Client: The target is the bacterial ethanolamine utilization protein EutN: MQLAKVVGNVVSTSKDERLVGFKLLLIRKIDENENYIGELEIAVDTVGAGAGEVVIVVRSGGARHAAGREQAPLDAAIVGIVDTVEMEM

The starting nanobody, numbered sequentially along its chain, is: EVQVVESGGGLVQPGGSLRLSCAASGFDSSTNDYATAWYRQAPGNQHERVAIIADDGSTLYRDSVKGRFTISRDNAKNTGYLQMNSLKSEDTAVYYCATLIVYYEGGPRLISYWGQGTQVTVSS

Predicted structure:
């Protein structure tokens, strides 16, 4: 897993509704100073992240599995928001 | 059952140091990806992220602790650490360790496991 920041939304205005229910966000990998150190990427949002938030991202087979579709071309999935991880006591 | 236990809190004077430990157990760290994070909560405030270390070695610190605190982990012992130097009165809080484990069965999910908290008090 790695740390990234959400930099924007991907909004589909065309197309087949067969992809309905997937939220796609634009992310960039960050360093410890929150400077961008990676290129723009598209990730499936599974947790309701928003722009400006630092997120936890998984890649490769994990991302395809998160989307529930083996054929999806997405390599990244957002599985957590660093600052809003719920405390379970 | 995943369990998380913090230790190392206490009372120190301003400028002092403490080292917090976070022992995690009840999961297979050789097969599960996990991150270690430290959160803190002062009375009347929301909890806030202090530091996080991911399994790729990436770290992030709250700006107010950067340069003073260092997060690390010992994967062989499933133990995370927070070295706290140059402590200030504003660092007074209950510190909670979170072990953030990714489970892949049925789609990847991040599950957070929390300790009971350890009190840090910085007072002259």
């Amino acid at each position: 897993m790695q740390l990234a920041k959400v930099v924007g939304n991907v909004v589909s205005t065309s197309k087949d509704e067969r992809l309905v229910g997937f939220k796609l966000l634009l992310i960039r990998k960050i360093d410890e100073n929150e400077n961008y150190i990676g290129e723009l990427e598209i990730a499936v949002d599974t947790v309701g992240a928003g722009a400006g938030e630092v997120v936890i991202v998984v890649r490769s087979g994990g991302a395809r599995h998160a989307a529930g579709r083996e054929q999806a071309p997405l390599d990244a999935a957002i599985v957590g928001i660093v600052d809003t991880v719920e405390m379970e006591m | 059952e995943v369990q998380v236990v913090e230790s190392g809190g206490g009372l120190v004077q301003p400028g002092g140091s403490l080292r917090l430990s976070c022992a995690a157990s009840g999961f297979d760290s050789s097969t599960n990806d996990y991150a270690t994070a430290w959160y803190r909560q002062a009375p009347g405030n929301q909890h806030e992220r202090v530091a996080i270390i991911a399994d790729d070695g990436s770290t992030l610190y709250r700006d107010s602790v950067k340069g003073r605190f260092t997060i690390s982990r010992d994967n062989a012992k499933n133990t995370g650490y927070l070295q706290m130097n140059s402590l200030k009165s504003e660092d007074t809080a209950v510190y909670y360790c979170a072990t953030l484990i990714v489970y892949y069965e049925g789609g990847p999910r991040l599950i957070s496991y929390w300790g009971q908290g350890t009190q840090v008090t910085v007072s002259s």

Consultant: Every structure and binding outcome here comes from computation, not experiment.

Client: Suppose someone swaps binder Gly106 to Arg and Ser112 to Met in CDR3. Gly106 grazes target His65, and Ser112 hydrogen-bonds to the backbone of target Glu86. Would that be an upgrade?

Consultant: No, a large predicted downgrade, so the starting sequence remains the working design. No reliable pose emerges. Methionine lacks serine's hydroxyl and arginine may restrict the loop, but either explanation is a guess.

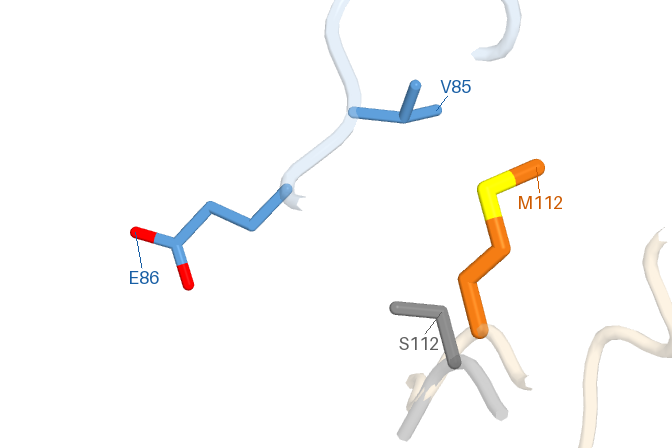
Ser112 to Met beside target Val85 and Glu86, with the old side chain gray, the new one orange and target residues blue. The close-ups each come from a single predicted structure, whose polar contacts are dashed; the discussion ignores those that don't recur across predictions.

Client: Binder Asp33 and Ala35, in CDR1, both brush target Met1. Do Asp33 to Met and Ala35 to Tyr push affinity up or down?

Consultant: Far down, in the prediction, and neither is kept. The candidate cannot be placed with confidence. Perhaps there is too little room near target Met1 for the added bulk.

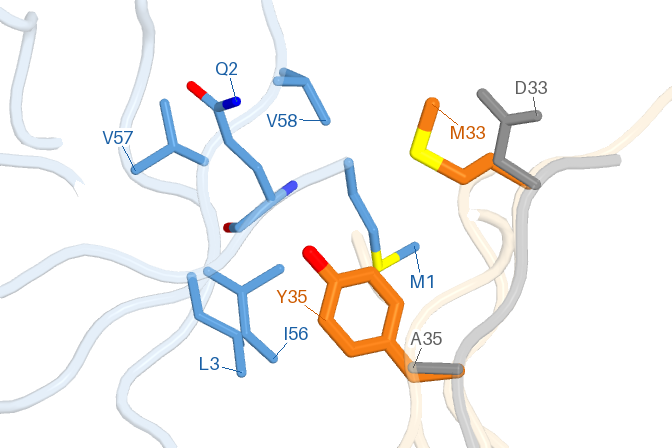
Ala35 to Tyr and Asp33 to Met, laid onto the earlier pose, near target Met1, Leu3, Ile56 and Val58.

Client: What do binder Ala54 to Val and Ile111 to Thr do to affinity? Ala54, in CDR2, just reaches target Met1, while Ile111, in CDR3, has no lasting contact.

Consultant: They raise predicted affinity, and both enter the working design. Binder Val54 packs against target Met1 and Leu3, while Thr111 stays out of contact. Binder Lys66 loses its hydrogen bond to the backbone of target Glu32. Better hydrophobic packing by valine is the likely gain, though the swaps are not separated.

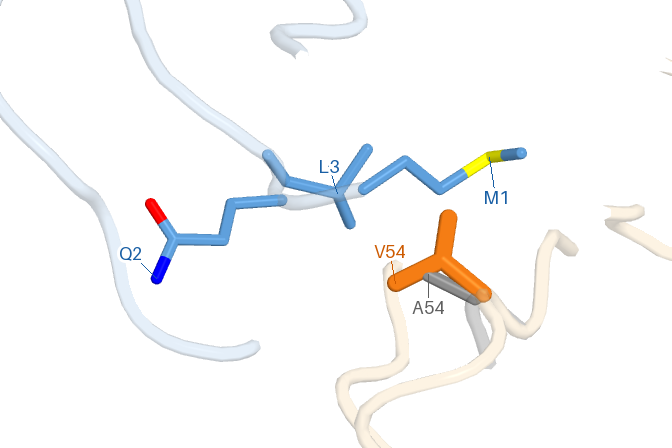
Ala54 to Val beside target Met1, Gln2 and Leu3.

Client: In CDR2, binder Asp55 rests on target Met1 and hydrogen-bonds to its backbone, and Thr59 now only skims target Leu3, Asp31 and Glu32. Do Asp55 to Ser and Thr59 to Val make a weaker binder?

Consultant: No, a stronger one is predicted, and both carry forward. Ser55 keeps the hydrogen bond, and Val59 lies against target Glu32. Binder Asp33 gains packing and a hydrogen bond at target Met1, and binder Val54 reaches target Gln2. The loops may be settling more closely around the target's N-terminus.

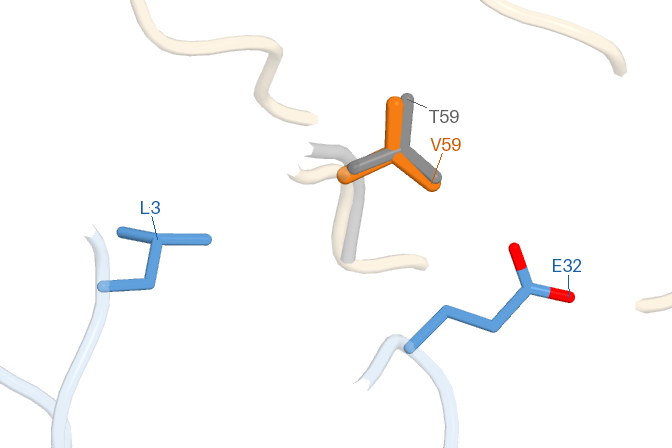
Thr59 to Val beside target Leu3 and Glu32.

Client: Should binder Tyr34 to His and Pro108 to Val be avoided? Tyr34, in CDR1, grazes target Met1, and Pro108, in CDR3, sits on target Val58, Ala66 and Val79.

Consultant: Not necessarily; the pair is predicted to be about neutral, though it is not adopted. His34 remains marginal, Val108 keeps target Ala66 and Val79, and binder Val102 loses target Met1. Another small nonpolar residue seems able to stand in for proline.

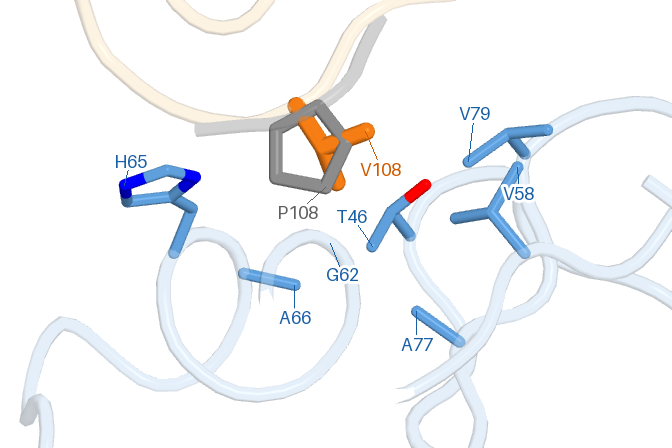
Pro108 to Val near target Val58, Ala66 and Val79.

Client: Characterise the outcome of binder Tyr34 to Leu with Leu110 to Phe. Tyr34 still brushes target Met1, and Leu110, in CDR3, rests on target Val79.

Consultant: Impaired binding is predicted, so the working design stands. Leu34 adds little. Phe110 spreads over target Ile56, Val79 and Gly80, but binder Leu100 loses target Val85, and binder Pro108 loses target Val58 and Val79. The ring may make room for itself by displacing the rest of CDR3.

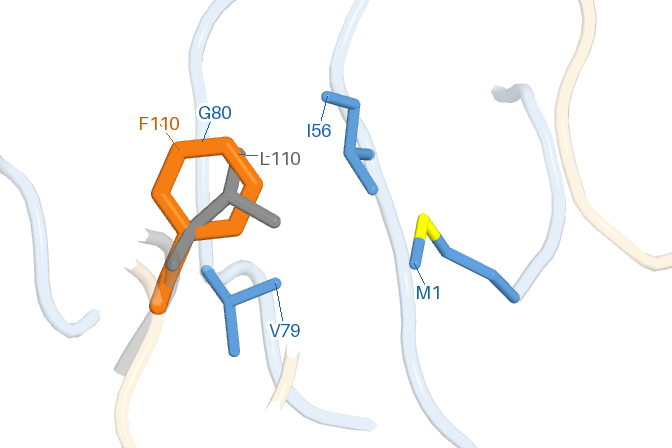
Leu110 to Phe near target Ile56, Val79 and Gly80.

Client: Binder Ala35 lightly touches target Met1, and binder Pro108 covers target Val58, Ala66 and Val79. Would Ala35 to Val with Pro108 to Asn be an upgrade?

Consultant: No, a steep computed downgrade, and both are dropped. Val35 packs against target Met1 and Ile56, while Asn108 leaves the hydrophobic patch and hydrogen-bonds to the backbone of target Gly62. A polar amide probably suits that patch poorly, although crowding by Val35 could also contribute.

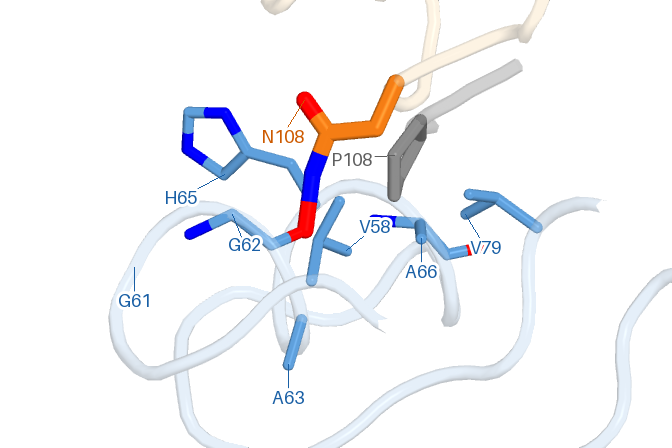
Pro108 to Asn near target Val58, Gly62, Ala66 and Val79.

Client: Do binder Val54 to Ser and Leu110 to Met move affinity up or down? The valine contacts target Met1, Gln2 and Leu3, and the leucine contacts target Val79.

Consultant: Down, by prediction, so neither stays. Ser54 holds only target Met1, and binder Asp56 loses its backbone hydrogen bond to that residue. Met110 adds target Ile56. Serine is plausibly too small and polar to replace valine's packing.

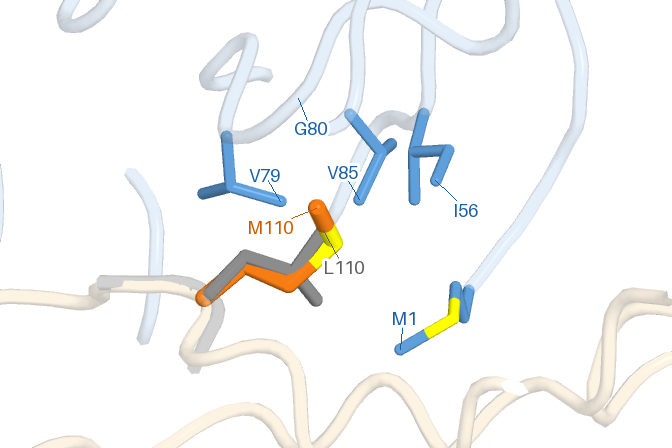
Leu110 to Met near target Ile56 and Val79.

Client: In CDR3, binder Leu100 leans on target Val85, and binder Tyr104 on target Gly62. What do Leu100 to Tyr and Tyr104 to Arg do to affinity?

Consultant: They reduce modelled affinity and are set aside. Both packing contacts disappear: Tyr100 merely grazes target Met1 and Ile56, and Arg104 grazes target His65. Leucine probably fits the nonpolar target Val85 better than a long, hydroxyl-tipped ring does, but the arginine may share the blame.

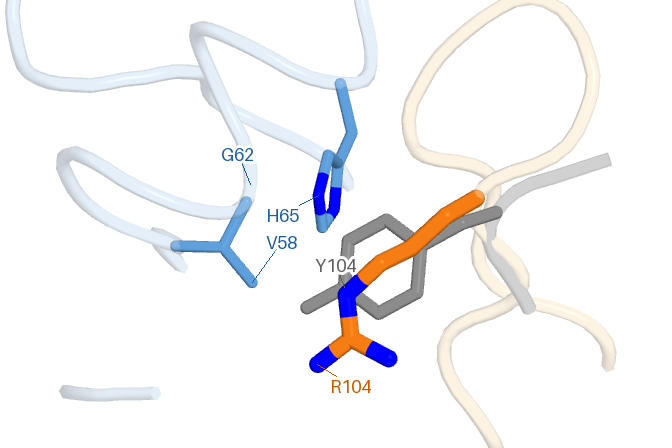
Tyr104 to Arg near target Val58, Gly62 and His65.

Client: Do binder Val54 to Ile and Ser112 to Gly weaken binding? The valine lies against target Met1, Gln2 and Leu3, and the serine bonds to the backbone of target Glu86.

Consultant: Yes, weaker binding is expected, and the working design is unchanged. Ile54 keeps the same partners, but Gly112 loses the hydrogen bond. Binder Asp56 also loses its backbone bond to target Met1 and its packing on target Gln2, and binder Ser58 slips off target Leu3. Even an extra methyl group may nudge CDR2 outward, though the missing serine could matter as much.

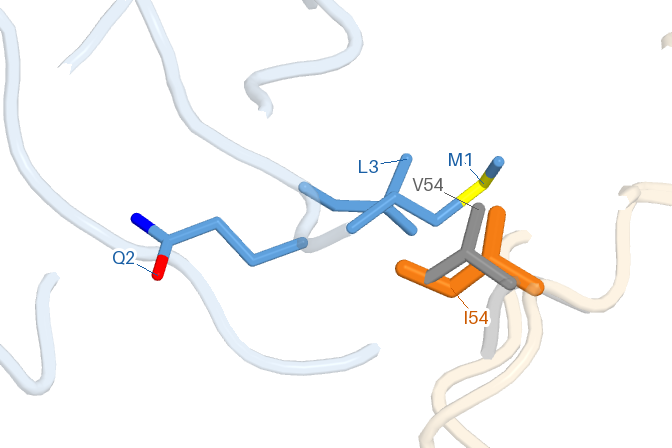
Val54 to Ile beside target Met1, Gln2 and Leu3.

Client: Should binder Ile52 to Met and Ser58 to Gly be avoided? Both are in CDR2, with Ile52 against target Ile56 and Val82, and Ser58 against target Leu3.

Consultant: No, they boost predicted binding and join the working design. Met52 keeps only target Val82, and Gly58 hardly reaches target Leu3, so their own contacts do not explain the gain. Nearby, binder Leu60 moves from target Glu34 and Val54 to target Leu3 and Val82, and binder Tyr39 shifts its hydrogen bond from the backbone of target Val82 to that of Val85. Added flexibility may give Leu60 a more hydrophobic seat.

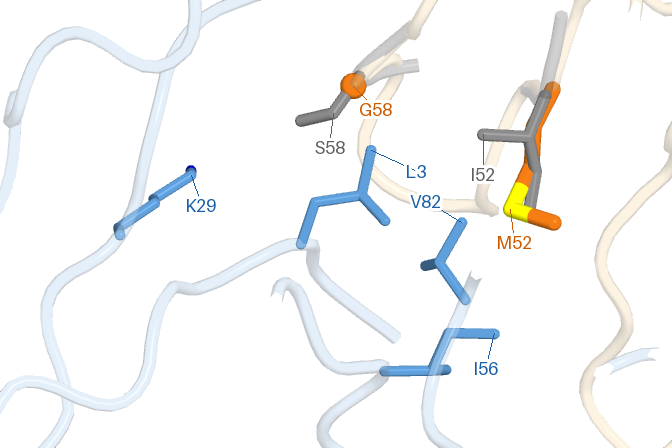
Ile52 to Met and Ser58 to Gly near target Leu3, Lys29, Ile56 and Val82.

Client: Binder Tyr104 now just brushes target Val58, and binder Pro108 rests on target Val79. How would you characterise Tyr104 to Val with Pro108 to Leu?

Consultant: Essentially unchanged binding is predicted, so the candidate is not taken up. Val104 skims target His65, and Leu108 covers target Val58, Gly62, Ala66 and Val79. This patch again seems to accept a nonpolar replacement, although wider contact brings no evident net gain.

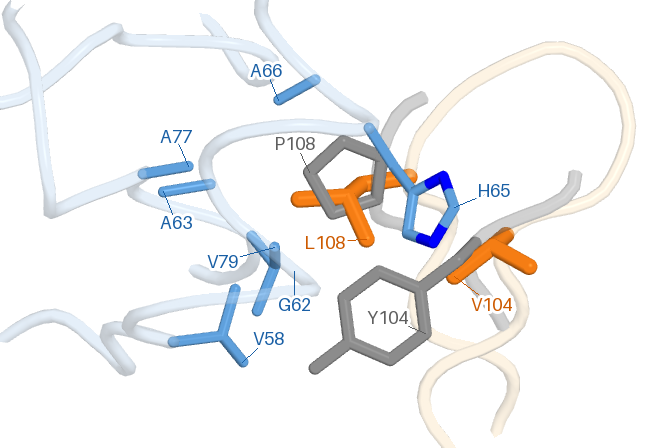
Pro108 to Leu and Tyr104 to Val near target Val58, Gly62, His65, Ala66 and Val79.

Client: Suppose the swaps are binder Val59 to Tyr and Leu110 to Asp, where the old residues meet target Glu32 and Val79 respectively. Is that an upgrade?

Consultant: No, a severe predicted downgrade, and both are discarded. There is no trustworthy pose to read contacts from. Placing a charge against the nonpolar target Val79 is probably costly, and tyrosine may be too large for its site.

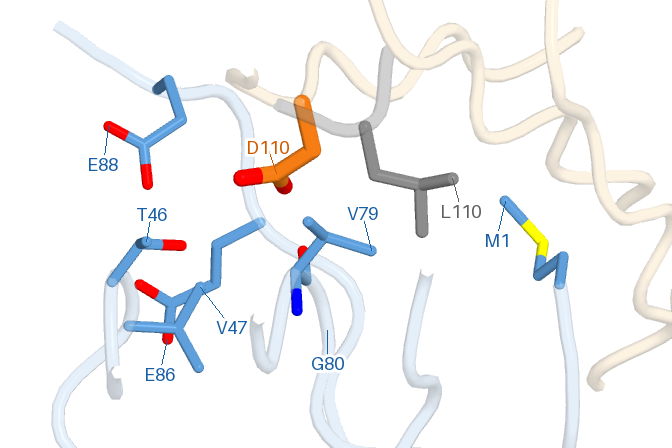
Leu110 to Asp near target Val79, Gly80, Glu86 and Glu88.

Client: Binder Gly58 grazes target Leu3, and binder Val59 packs against target Glu32. Does reverting Gly58 to Ser and Val59 to Thr send affinity up or down?

Consultant: Sharply down, as modelled, so glycine and valine stay. Ser58 regains target Leu3, and Thr59 hydrogen-bonds to target Glu32. Binder Leu60 leaves target Leu3 for target Glu34 and Val54, and binder Tyr39 returns to target Val82. Undoing that rearrangement may be part of the cost, and a hydrogen bond that competes with water may repay little.

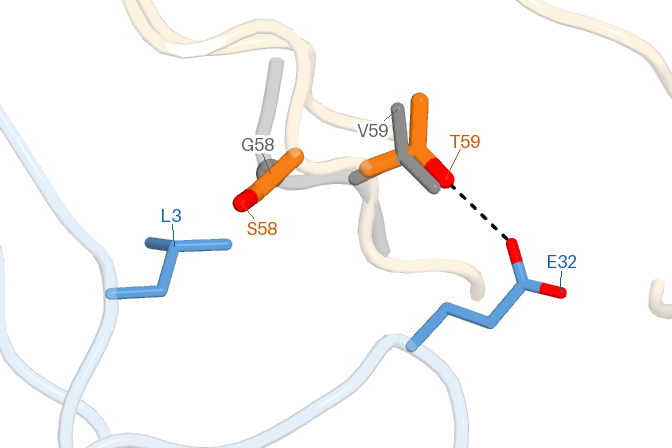
Val59 to Thr and Gly58 to Ser beside target Leu3 and Glu32.

Client: What happens to affinity with binder Asp56 to Glu and Leu110 to Tyr? Asp56, in CDR2, pairs backbones with target Met1, touches target Gln2 and forms a salt bridge with target Lys29. Leu110 sits on target Val79.

Consultant: Predicted affinity falls, and neither is retained. Glu56 keeps the backbone pairing and hydrogen-bonds to target Gln2, but the salt bridge is gone. Tyr110 covers target Val79 and Gly80. Aspartate's shorter reach may position the charge better, and a ring at binder position 110 may again fit poorly.

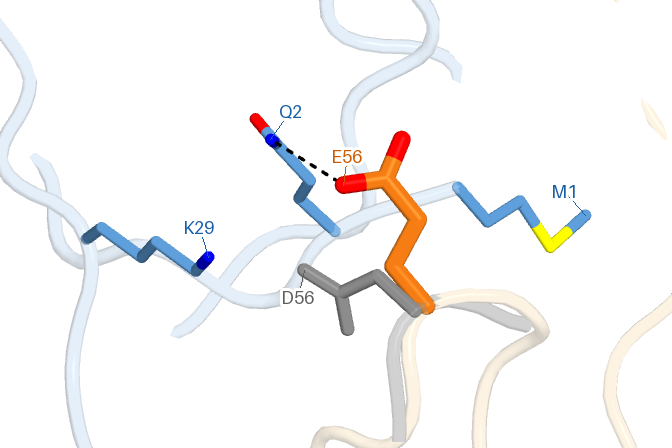
Asp56 to Glu beside target Met1, Gln2 and Lys29.

Client: Binder Ser55 hydrogen-bonds to the backbone of target Met1, and binder Gly58 skims target Leu3. Do Ser55 to Ile and Gly58 to Phe make the binder weaker?

Consultant: Yes, much weaker in the prediction, so both are left out. Phe58 contacts target Leu3, Ile30, Asp31 and Glu32, but Ile55 finds no stable partner. Binder Asp33 loses its hydrogen bond to target Met1, and binder Val54 loses target Gln2. The ring's new contacts apparently cannot offset a loosened hold on the N-terminus, and the ring may help cause it.

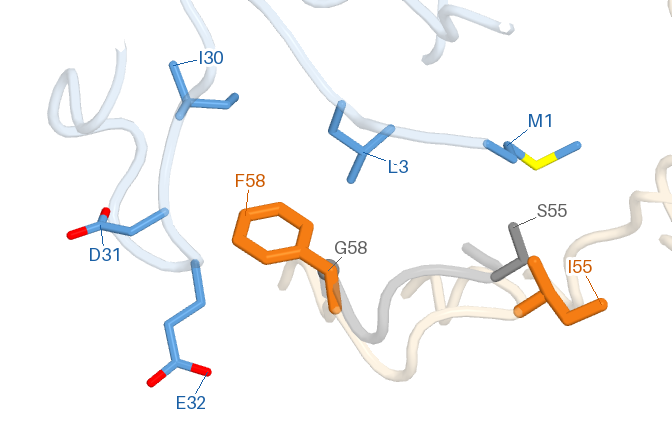
Gly58 to Phe and Ser55 to Ile near target Met1, Leu3, Ile30, Asp31 and Glu32.

Client: Should binder Val54 to Ala with Val59 to Thr be avoided? The first valine touches target Met1, Gln2 and Leu3, and the second touches target Glu32.

Consultant: Yes, computed binding drops a long way, and both valines remain. Ala54 no longer reaches target Leu3, while Thr59 again hydrogen-bonds to target Glu32. Nonpolar packing seems more valuable here than that bond, though neither swap is isolated.

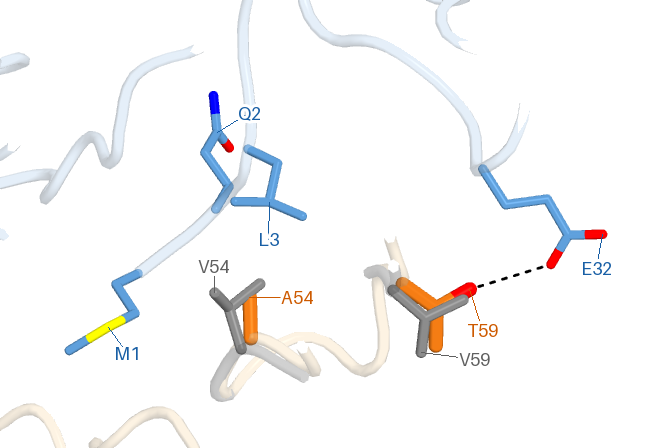
Val54 to Ala and Val59 to Thr near target Met1, Gln2, Leu3 and Glu32.

Client: Characterise binder Ala35 to Phe with Val59 to Met. The alanine brushes target Met1, and the valine rests on target Glu32.

Consultant: Greatly impaired binding is predicted, and the candidate is dropped. Phe35 packs against target Met1 and Ile56, but Met59 only skims target Leu3, Asp31 and Glu32. Binder Val102 loses target Val58, and binder Pro108 loses target Val79. Bulk at binder position 35 may pry CDR3 away; every candidate that enlarges it fares badly, though always alongside another swap.

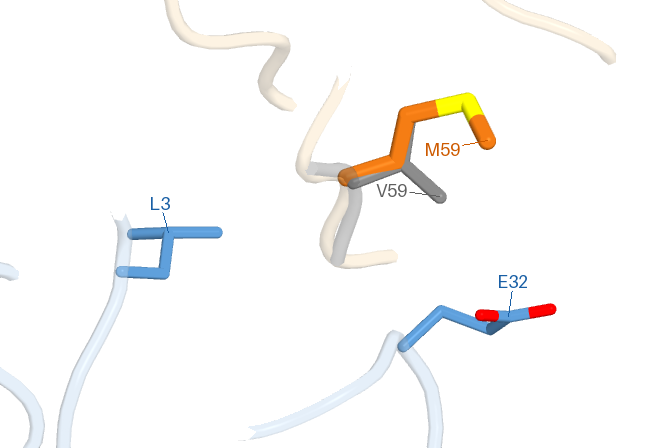
Val59 to Met beside target Leu3 and Glu32.

Client: Which design comes out best overall?

Consultant: The one carrying Ile52 to Met, Ala54 to Val, Asp55 to Ser, Ser58 to Gly, Thr59 to Val and Ile111 to Thr. Its predicted binding is far better than the start's, with moderate confidence in the modelled interface.

Its sequence is: EVQVVESGGGLVQPGGSLRLSCAASGFDSSTNDYATAWYRQAPGNQHERVAMIVSDGGVLYRDSVKGRFTISRDNAKNTGYLQMNSLKSEDTAVYYCATLIVYYEGGPRLTSYWGQGTQVTVSS

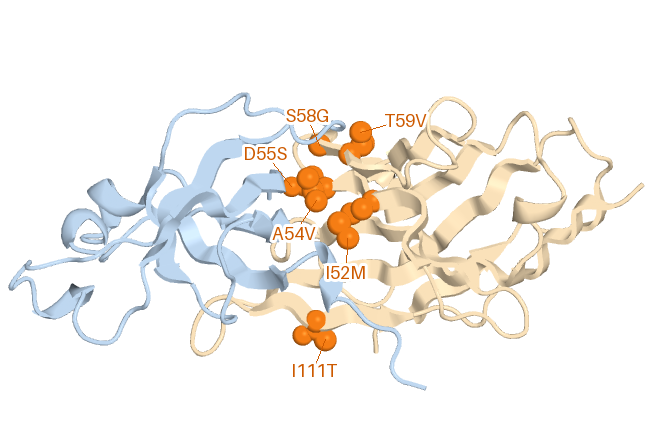
The whole final complex, with the target pale blue, the binder pale orange and side chains that differ from the start as orange spheres.

Client: What does this target want from a binder?

Consultant: The predictions favor a close fit around its N-terminus. Binder Asp33, Ser55 and Asp56 hydrogen-bond to the backbone of target Met1, and Asp56 also pairs with target Lys29. Around them, the favored binder has a medium-sized nonpolar valine at 54 and 59, with glycine at 58.

They also favor nonpolar cover for the hydrophobic surface: binder Met52 and Leu60 on target Val82, binder Leu100 on target Val85, binder Val102 on target Met1 and Val58, and binder Pro108 and Leu110 on target Val79. Position 108 appears to tolerate valine or leucine. In the unaltered framework, Tyr39 bonds to target Val85, Arg49 pairs with target Asp83, and His47, Tyr96 and Trp114 surround target Met87.

Because the swaps come in pairs, single-position rules are inferences. Still, the predictions argue against enlarging binder Ala35, putting large residues at 58 or 59, placing asparagine at 108 or a ring or charge at 110, and gaining new contacts at the expense of the hydrogen bonds to target Met1.